# Substitutions in a nanobody designed against dynein light chain

The target is dynein light chain from Oligohymenophorea: MENKDDRNKISVKGLDMTTDMEADAYEIALKALDRFSIEKDMAQYIKNEFDRLHEKYWHCIVGKQFGSSVTHDSKHYIYFYIGEMSFLLYRFG

The starting binder is a nanobody, numbered sequentially along its chain: QVQLQESGGGLVQAGGSLRLSCAASGNPSNLLLLGWYRQAPGKEREFVAAILINGRANYADSVKGRFTISRDNAKNTVYLQMNSLKPEDTAVYYCASRNGAYWGQGTQVTVSS

The predicted pose of the binder on its target:
């Protein structure tokens, strides 16, 4: 947590997503971390941006520690960390 | 803002190899996905290969198995190793970011038969 070199390190834990969409996920998550301090606000920002850039409906969960199990559309799922913050982003519905 | 500068193009015989380089600089968020496109005379610019900051890559079917994209994040440099070159690979090769939001000037690759 105290290592500044690790703050923006991206680590992927689950992936079913095109390379272009994956790049969007990282860019938008980094912007969320820069602009907001509350995880709910980060999640809302990321979900809204993905709804705008890609077909609806997206869901996003942001937090340092959580378990998850979700159903997602094919090619519309990513679970990743930036530093110690984890991001679950997927489309379903 | 992003600056992209290609190098390594030239004339090579069919079956030969070339290695292209792309030196990138600018806002780190614009360097998360970098790639190579090419444009032959009279043709539309076409995708060749792309690589994410984490090393994950994808390729056009026409180059798969012959070309390898790689990157050195410490140097912000992306490479395209082109092997088993064919006359149809003749084109101007462009380094690009994020679906072509930023482009380099291009480097000419000419493959003679």
């Amino acid at each position: 947590m105290e290592n500044k070199d690790d703050r923006n390190k991206i680590s992927v834990k689950g992936l079913d997503m095109t390379t272009d969409m994956e790049a969007d996920a990282y860019e938008i998550a980094l912007k969320a971390l820069d602009r907001f301090s509350i995880e709910k606000d980060m999640a809302q920002y990321i979900k809204n941006e993905f709804d705008r850039l890609h077909e609806k409906y997206w869901h996003c969960i942001v937090g340092k520690q959580f378990g998850s199990s979700v159903t997602h559309d094919s090619k519309h799922y990513i679970y990743f960390y930036i530093g110690e913050m984890s991001f679950l982003l997927y489309r379903f519905g | 803002q992003v600056q992209l500068q290609e190098s390594g193009g030239g004339l090579v015989q069919a079956g030969g190899s070339l290695r292209l380089s792309c030196a990138a600089s600018g806002n780190p968020s614009n360097l998360l996905l970098l790639g190579w496109y090419r444009q032959a005379p009279g043709k539309e610019r076409e995708f060749v290969a792309a690589i994410l900051i984490n090393g994950r890559a994808n390729y056009a079917d026409s180059v798969k198995g012959r070309f390898t994209i790689s990157r050195d994040n410490a140097k912000n440099t992306v490479y395209l190793q082109m092997n088993s070159l064919k006359p149809e690979d003749t084109a101007v090769y462009y380094c690009a970011s994020r679906n072509g939001a930023y482009w380099g000037q291009g480097t000419q690759v000419t493959v003679s038969s």

Nothing here is measured experimentally; all structures and binding effects are computational predictions.

1. What happens to predicted target engagement when the binder's Asn54 and Arg56 both change to Glu? In the starting design, our first reference, Asn54 hydrogen-bonds to the target's Glu22 and Tyr26. Arg56 rests against target Leu15, hydrogen-bonds to the Met17 backbone and forms a salt bridge with Glu22. Engagement is predicted to weaken, and the variant cannot be placed reliably on the target. Putting two negative charges beside Glu22 probably turns attraction into repulsion.

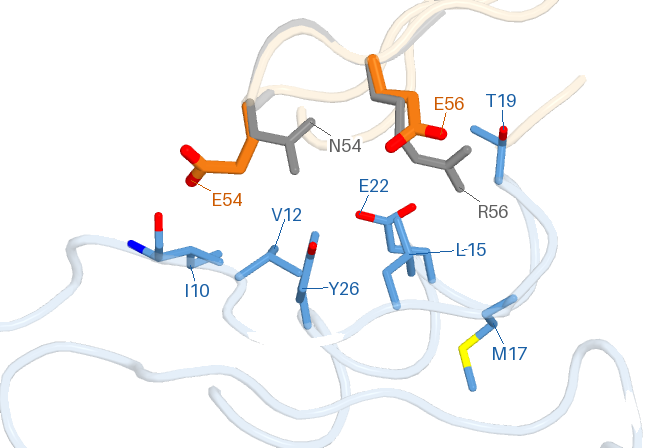
Asn54 to Glu and Arg56 to Glu, overlaid on the reference pose near target Leu15, Met17, Glu22 and Tyr26, with old side chains gray, new ones orange and target residues blue. Only one of the repeated predictions is pictured each time, with dashes for its possible hydrogen bonds; the discussion ignores those that don't recur across predictions.

2. Would the binder be expected to do better or worse with Leu52 to Ile and Arg98 to Tyr? Leu52 lies against the target's Thr19, Glu22 and Ala23, while Arg98 makes salt bridges to its Asp24 and Glu27. The prediction is worse than the reference, with no dependable binding arrangement. Neutral tyrosine cannot replace those salt bridges, which may explain the loss, though the branching of isoleucine could also matter.

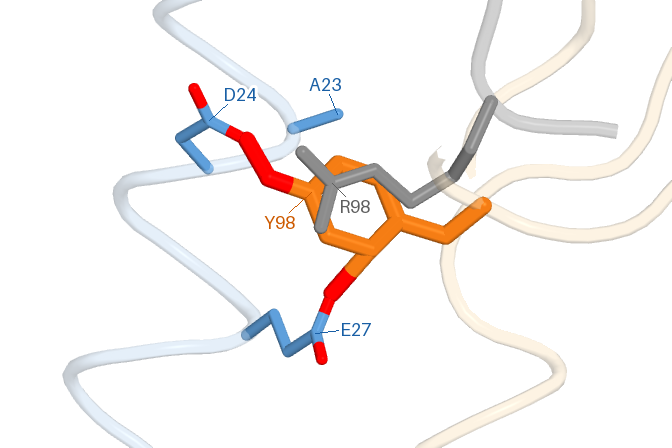
Arg98 to Tyr, with target Ala23, Asp24 and Glu27.

3. How does Asn54 to Trp alone stack up against the reference? The binder's asparagine supplies hydrogen bonds to target Glu22 and Tyr26. The variant falls behind in predicted binding, and its position on the target is uncertain. The large indole ring may simply not fit where a short side chain sits.

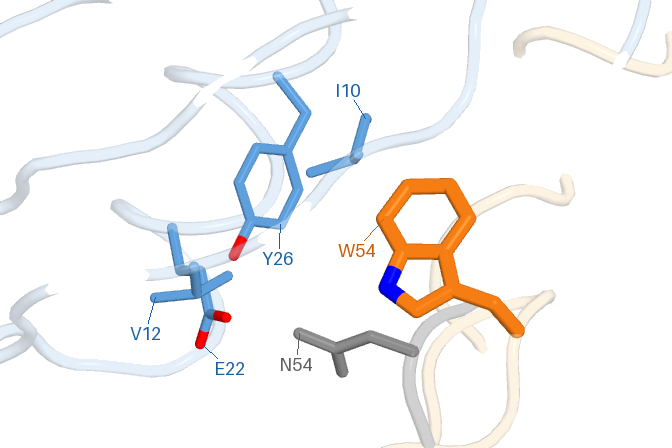
Asn54 to Trp, with target Ile10, Val12, Glu22 and Tyr26.

4. Do Arg56 to Asn and Arg98 to Tyr improve complementarity? These binder arginines pair with target acids, the first with Glu22 and the second with Asp24 and Glu27. No, modelled binding worsens, and no trustworthy complex emerges. Removing both positive charges from an acidic face is a plausible cause, but the share of each is unknown.

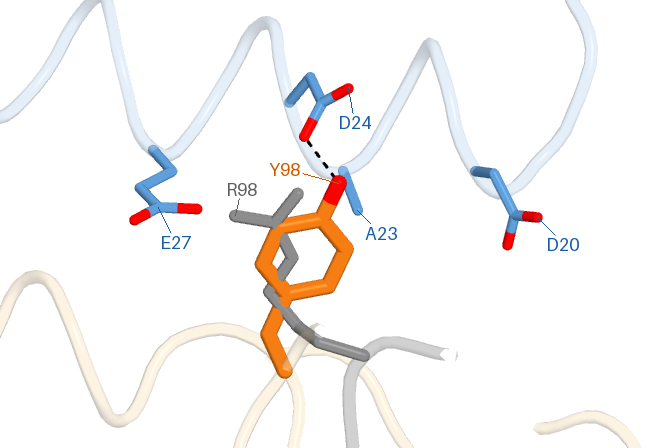
Arg98 to Tyr, with target Asp20, Ala23, Asp24 and Glu27.

5. Might the nanobody be expected to bind more poorly with Leu33 to Ile and Arg98 to Trp? Its Leu33 only grazes target Thr19, Asp20 and Ala23, whereas Arg98 holds Asp24 and Glu27. Yes, poorer binding is expected, and the docking is unreliable. Another uncharged ring at binder position 98 points toward lost charge pairing, although the isoleucine is not cleared.

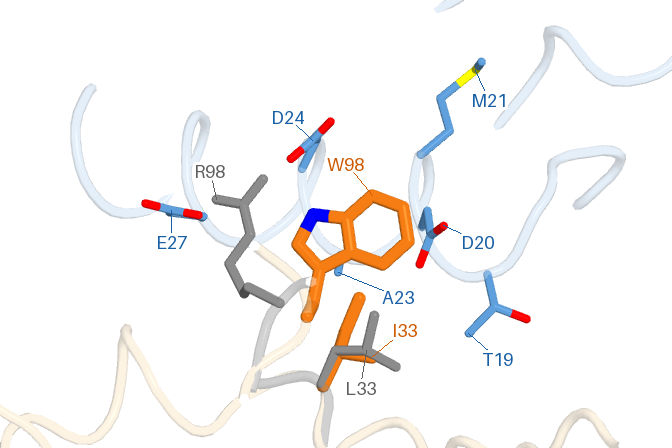
Leu33 to Ile and Arg98 to Trp, overlaid on the reference pose near target Thr19, Asp20, Ala23, Asp24 and Glu27.

6. Is the nanobody predicted to be a worse binder after Ser29 to Phe and Asn30 to Leu? Neither of these CDR1 residues has a consistent contact with the target. No, it is predicted to bind better. Phe29 settles against target Glu27, Leu30 and Lys31, and binder Leu52 gains contact with target Tyr26. The binder's new Leu30 still finds no steady partner. The ring covering nonpolar parts of a helix seems the likelier source of the gain, but the two substitutions are not separated. Both carry forward into the new reference.

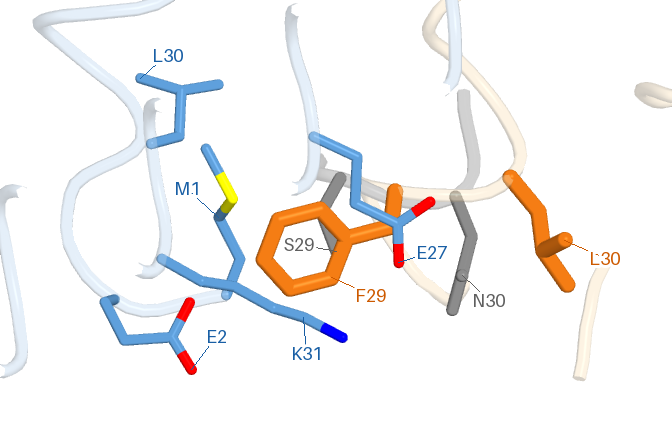
Ser29 to Phe and Asn30 to Leu, with target Glu27, Leu30 and Lys31.

7. What do Leu52 to Lys and Asn54 to Trp do to modelled engagement? Binder Leu52 now touches target Thr19, Glu22, Ala23 and Tyr26, and Asn54 hydrogen-bonds to Tyr26. Predicted engagement is far weaker, with no clear placement on the target. Tryptophan has already done badly here on its own, and lysine may add the cost of burying a charge where leucine fits.

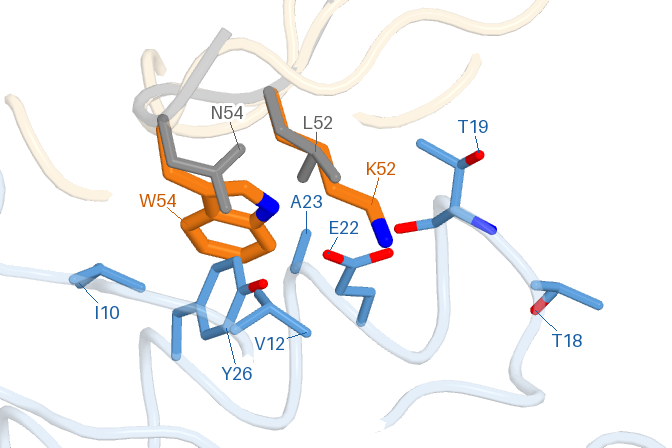
Leu52 to Lys and Asn54 to Trp, overlaid on the reference pose near target Thr19, Glu22, Ala23 and Tyr26.

8. Would a variant with Phe29 to Trp and Arg98 to Tyr be predicted to bind better or worse? Binder Phe29 covers target Glu27, Leu30 and Lys31. Arg98 leans on target Ala23 and Asp24, hydrogen-bonds to the Ala23 backbone and bridges to Asp24 and Glu27. The variant is predicted to be far worse than the reference, and its binding mode is unresolved. The missing charge is again a suspect, so little can be concluded about the larger ring at 29.

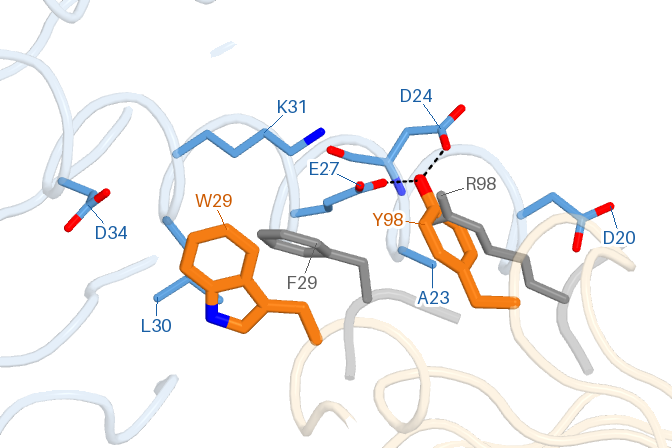
Phe29 to Trp and Arg98 to Tyr, with target Asp24, Glu27, Leu30 and Lys31.

9. How does Leu52 to Ile with Arg98 to Asn compare with the reference? Binder Leu52 sits among target Thr19, Glu22, Ala23 and Tyr26, and Arg98 pairs with Asp24 and Glu27. The variant is far behind in computed binding and yields no convincing complex. Asparagine is small, so bulk alone seems unlikely to explain the losses involving position 98. Charge fits them all, with the caveat that a second substitution is always present.

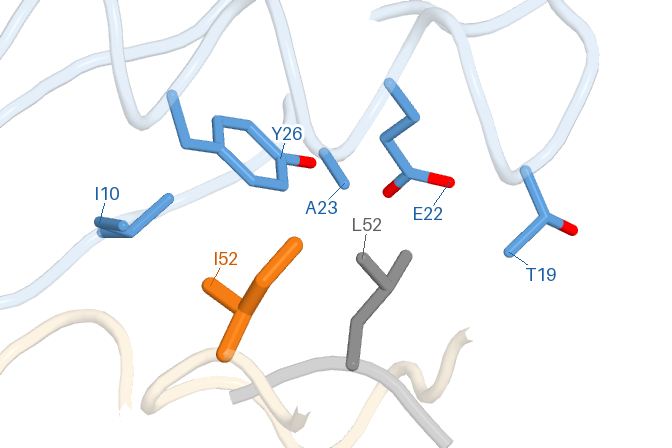
Leu52 to Ile, with target Thr19, Glu22, Ala23 and Tyr26.

10. Do Phe29 to Lys and Asn54 to Val improve the fit? Binder Phe29 lies on target Glu27, Leu30 and Lys31, and Asn54 hydrogen-bonds to Tyr26. Yes, predicted binding improves. Lys29 keeps contact with target Leu30 and Lys31 and adds a salt bridge to Asp34, while Val54 nestles against Ile10 and Tyr26. Binder Ile53 gains target Arg7 and Tyr26, though binder Arg71 comes close to the like-charged Arg7, and Leu33, Leu52 and Arg98 lose some packing. Either the salt bridge or valine's hydrophobic fit could be responsible. This variant becomes the reference.

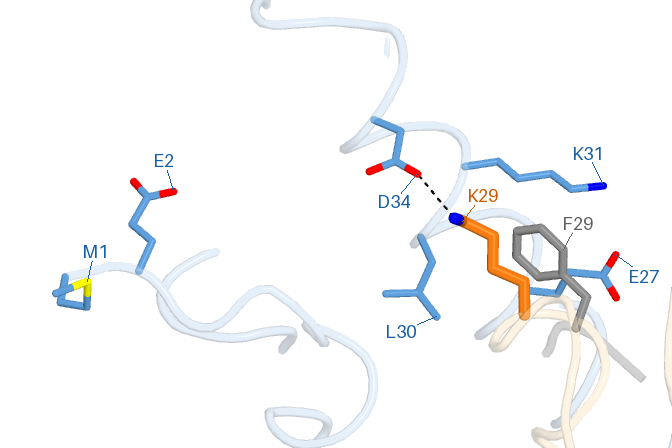
Phe29 to Lys, with target Glu27, Leu30, Lys31 and Asp34.

11. Might a variant with Leu30 to His and Ile53 to Gln be expected to bind more poorly? The binder's Leu30 just brushes target Glu27, and its Ile53 rests on target Arg7 and Tyr26. Yes, much poorer binding is expected, and the variant has no reliable docked position. Both substitutions make hydrophobic residues polar. Ile53 has more contact to lose and is the likelier cause, though neither is tested alone.

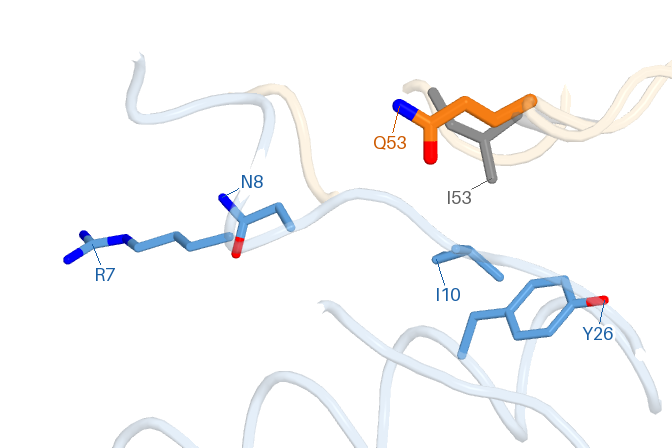
Ile53 to Gln, with target Arg7, Asn8, Ile10 and Tyr26.

12. Is the nanobody predicted to be a worse binder after Leu30 to Asn and Asn99 to Leu? Its Leu30 has only that faint contact with target Glu27, and its Asn99 hydrogen-bonds to target Asp20. Yes, it is predicted to bind worse. Asn30 has no lasting contact, and Leu99 touches Asp20 but cannot hydrogen-bond through its side chain. Binder Pro28 also loses a backbone hydrogen bond to target Arg7, and Ile53 leaves Tyr26. A greasy group beside a carboxylate is probably a poor trade, although position 30 may contribute.

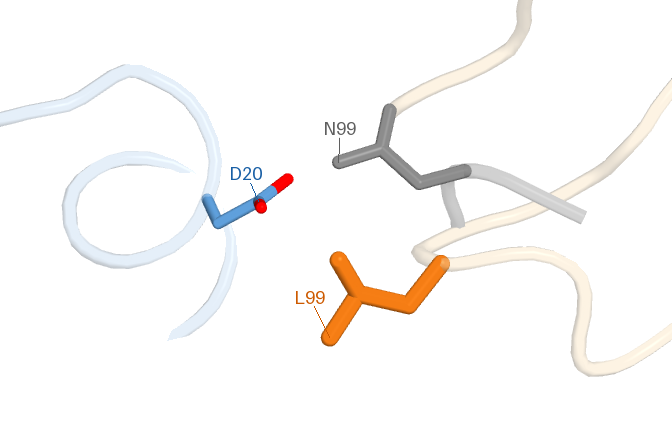
Asn99 to Leu, with target Asp20.

13. What does Lys29 to Phe do to computed engagement? The binder's lysine contacts target Leu30 and Lys31 and forms a salt bridge with Asp34. Engagement is predicted to strengthen. Phe29 again covers Glu27, Leu30 and Lys31, apparently outweighing the lost salt bridge, the hydrogen bonds lost from binder Pro28 and Asn76 to target Arg7, and the lost Ile53 contact with Tyr26. This new reference differs from variant 6 only by Val54, so valine earns the credit for the gain in variant 10.

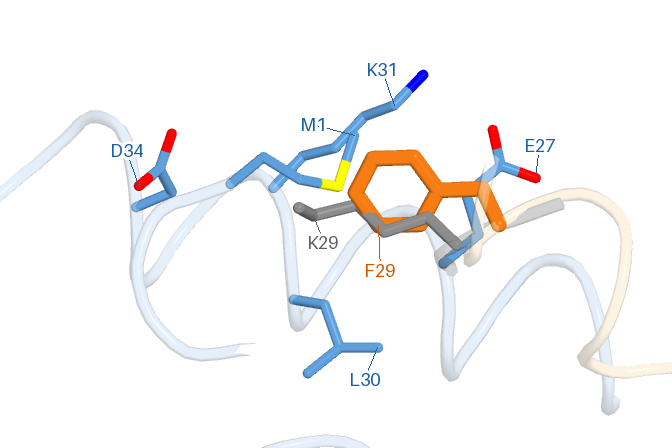
Lys29 to Phe, with target Glu27, Leu30, Lys31 and Asp34.

14. Would a variant with Arg56 to Glu alone be predicted to bind better or worse? The binder's arginine lies along target Leu15 and Glu22 and forms a salt bridge with the latter. The prediction is far worse than the reference, with no credible placement. This substitution is enough by itself to cause the drop, most likely because it sets one acid against another.

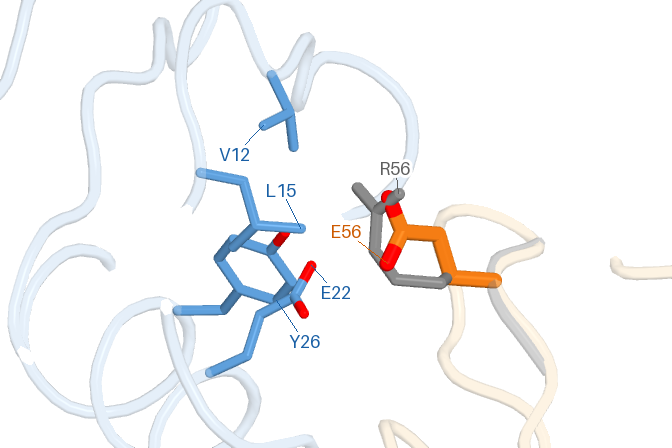
Arg56 to Glu, overlaid on the reference pose near target Val12, Leu15, Glu22 and Tyr26.

15. How does Leu52 to Ile with Arg56 to Ser stack up? Binder Leu52 contacts target Thr19, Glu22 and Ala23, while Arg56 reaches Leu15 and pairs with Glu22. The variant trails far behind in predicted binding. Ile52 keeps leucine's partners and adds Tyr26, binder Val54 gains target Val12, and binder Asn58 hydrogen-bonds to Thr19. Ser56, however, hardly reaches Leu15 or Glu22. The added contacts apparently cannot make up for arginine's length and charge.

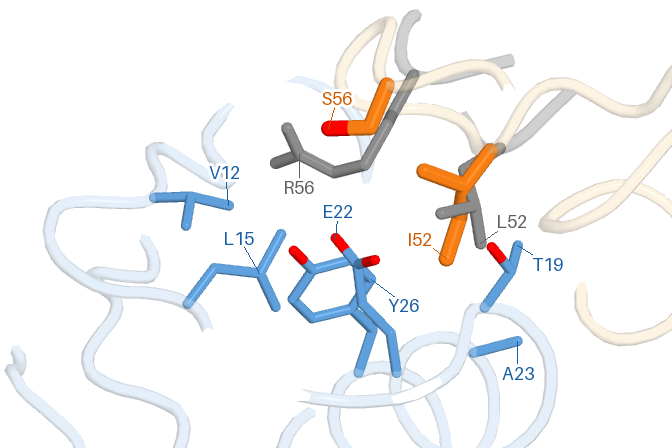
Leu52 to Ile and Arg56 to Ser, with target Leu15, Thr19, Glu22, Ala23 and Tyr26.

16. Do Pro28 to Ser and Leu33 to Phe improve complementarity? Binder Pro28 sits against target Arg7, and Leu33 against target Thr19 and Ala23. No, computed binding worsens. Ser28 makes a backbone hydrogen bond to Arg7, and binder Arg98 gains one to the Asp20 backbone, but Phe33 keeps only Thr19. The ring may fit the helix less closely than leucine, or the loop may miss proline's rigidity.

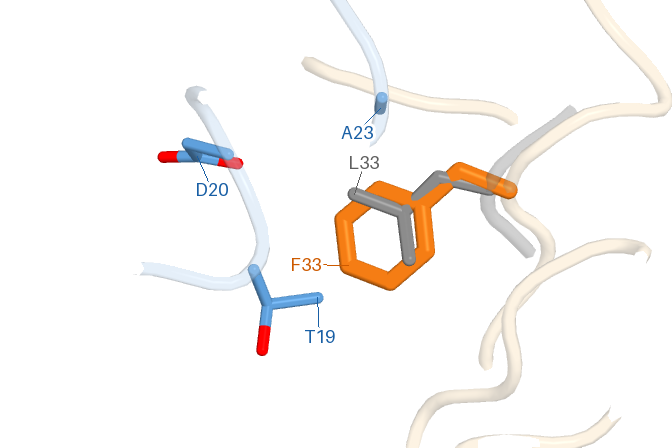
Leu33 to Phe, with target Thr19, Asp20 and Ala23.

17. Might a variant with Asn27 to Met and Pro28 to Tyr be expected to bind more poorly? Binder Asn27 has no regular partner on the target, and Pro28 contacts target Arg7. Yes, poorer binding is expected. Met27 also goes unpartnered, while Tyr28 meets target Leu30. Binder Val54 and Arg98 gain contacts with target Val12 and the Asp20 backbone, respectively, but Leu32 and Ile53 both lose Arg7. This suggests that proline helps hold the binder's loops around Arg7.

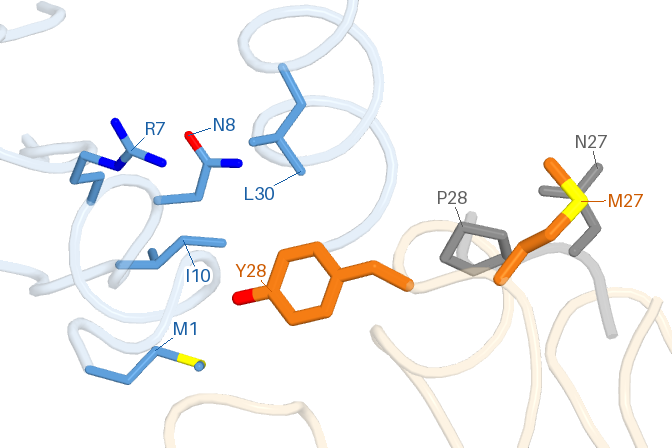
Asn27 to Met and Pro28 to Tyr, with target Met1, Arg7 and Leu30.

18. Is the nanobody predicted to be a worse binder after Arg98 to Lys and Gly100 to Arg? Its Arg98 touches target Ala23 and forms salt bridges with Asp24 and Glu27, while Gly100 makes no persistent contact. No, it is predicted to bind better. Lys98 preserves both salt bridges and lies against all three residues. Arg100 adds a salt bridge to target Asp20, which binder Leu33 now touches too. More positive charge along this acidic helix probably helps, though neither substitution can claim the gain alone. Both join the reference.

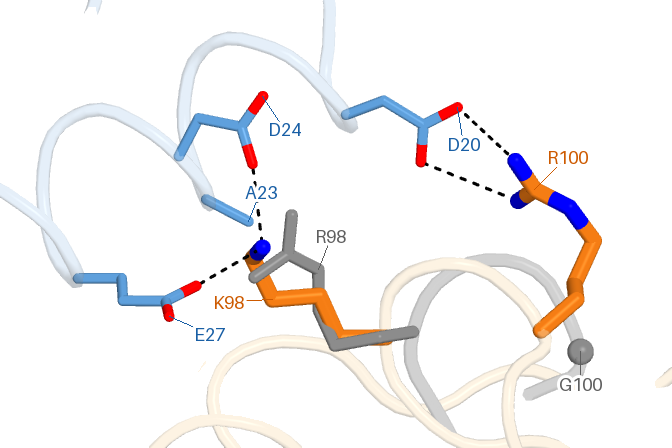
Arg98 to Lys and Gly100 to Arg, with target Asp20, Ala23, Asp24 and Glu27.

19. What follows for modelled engagement from Phe29 to Tyr and Lys98 to Asn? Binder Phe29 covers target Glu27, Leu30 and Lys31, and Lys98 pairs with target Asp24 and Glu27. Weaker engagement is predicted. Tyr29 keeps Leu30 and Lys31 but trades Glu27 for packing and a hydrogen bond with Asp34, and Asn98 only skims Glu27. Binder Asn76 and Asn99 gain hydrogen bonds to target Arg7 and Asp24, respectively, and Ile53 regains Tyr26. These gains seem too small to offset the lost salt bridges, although tyrosine's own effect remains unknown.

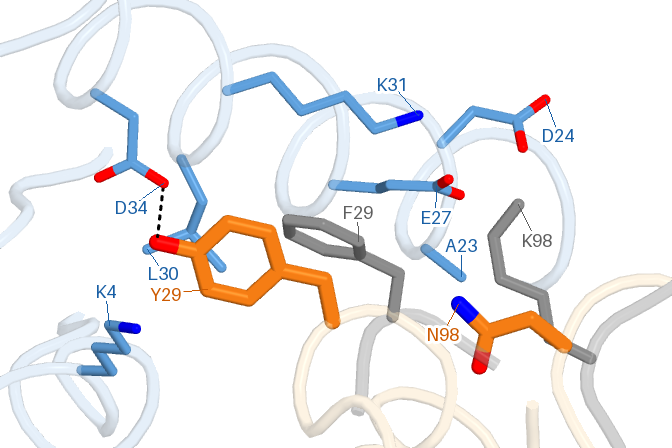
Phe29 to Tyr and Lys98 to Asn, with target Asp24, Glu27, Leu30, Lys31 and Asp34.

The best design overall is variant 18, which carries Ser29 to Phe, Asn30 to Leu, Asn54 to Val, Arg98 to Lys and Gly100 to Arg. It is predicted to bind far better than the starting nanobody, and its interface is modelled with confidence.

Its sequence is: QVQLQESGGGLVQAGGSLRLSCAASGNPFLLLLLGWYRQAPGKEREFVAAILIVGRANYADSVKGRFTISRDNAKNTVYLQMNSLKPEDTAVYYCASKNRAYWGQGTQVTVSS

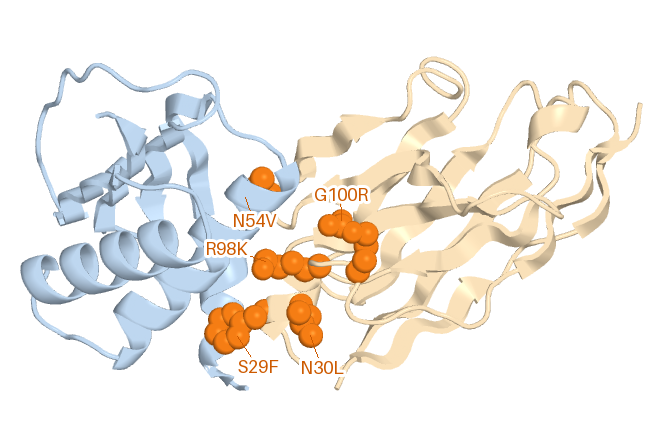
The whole final complex, with the target pale blue, the binder pale orange and side chains that differ from the start shown as orange spheres.

For this target, the predictions favor positive side chains facing the acids of the helix that runs through Thr19 to Lys31. On the binder, that means Arg56 opposite Glu22, a lysine or arginine at 98 opposite Asp24 and Glu27, and probably Arg100 opposite Asp20. Binder Asn58 adds a hydrogen bond to target Thr19.

Around these charges, the predictions favor hydrophobic residues of the right size. Binder Phe29 covers target Glu27, Leu30 and Lys31 and does better than lysine, while compact Val54 suits target Ile10 and Tyr26 better than asparagine. Binder Leu33 and Leu52 lie over target Thr19 and Ala23, Leu32 spans target Arg7, Tyr26, Glu27 and Leu30, and Pro28 and Ile53 also meet Arg7.

The clearest things to avoid on the binder are glutamate at 56 and tryptophan at 54, each predicted to weaken binding on its own. Paired substitutions also argue, less firmly, against neutral residues at 56 or 98, polar or charged ones at 52 or 53, and replacing Pro28. Extra contacts elsewhere do not rescue predicted binding in any variant that gives up the positive charge at 56 or 98.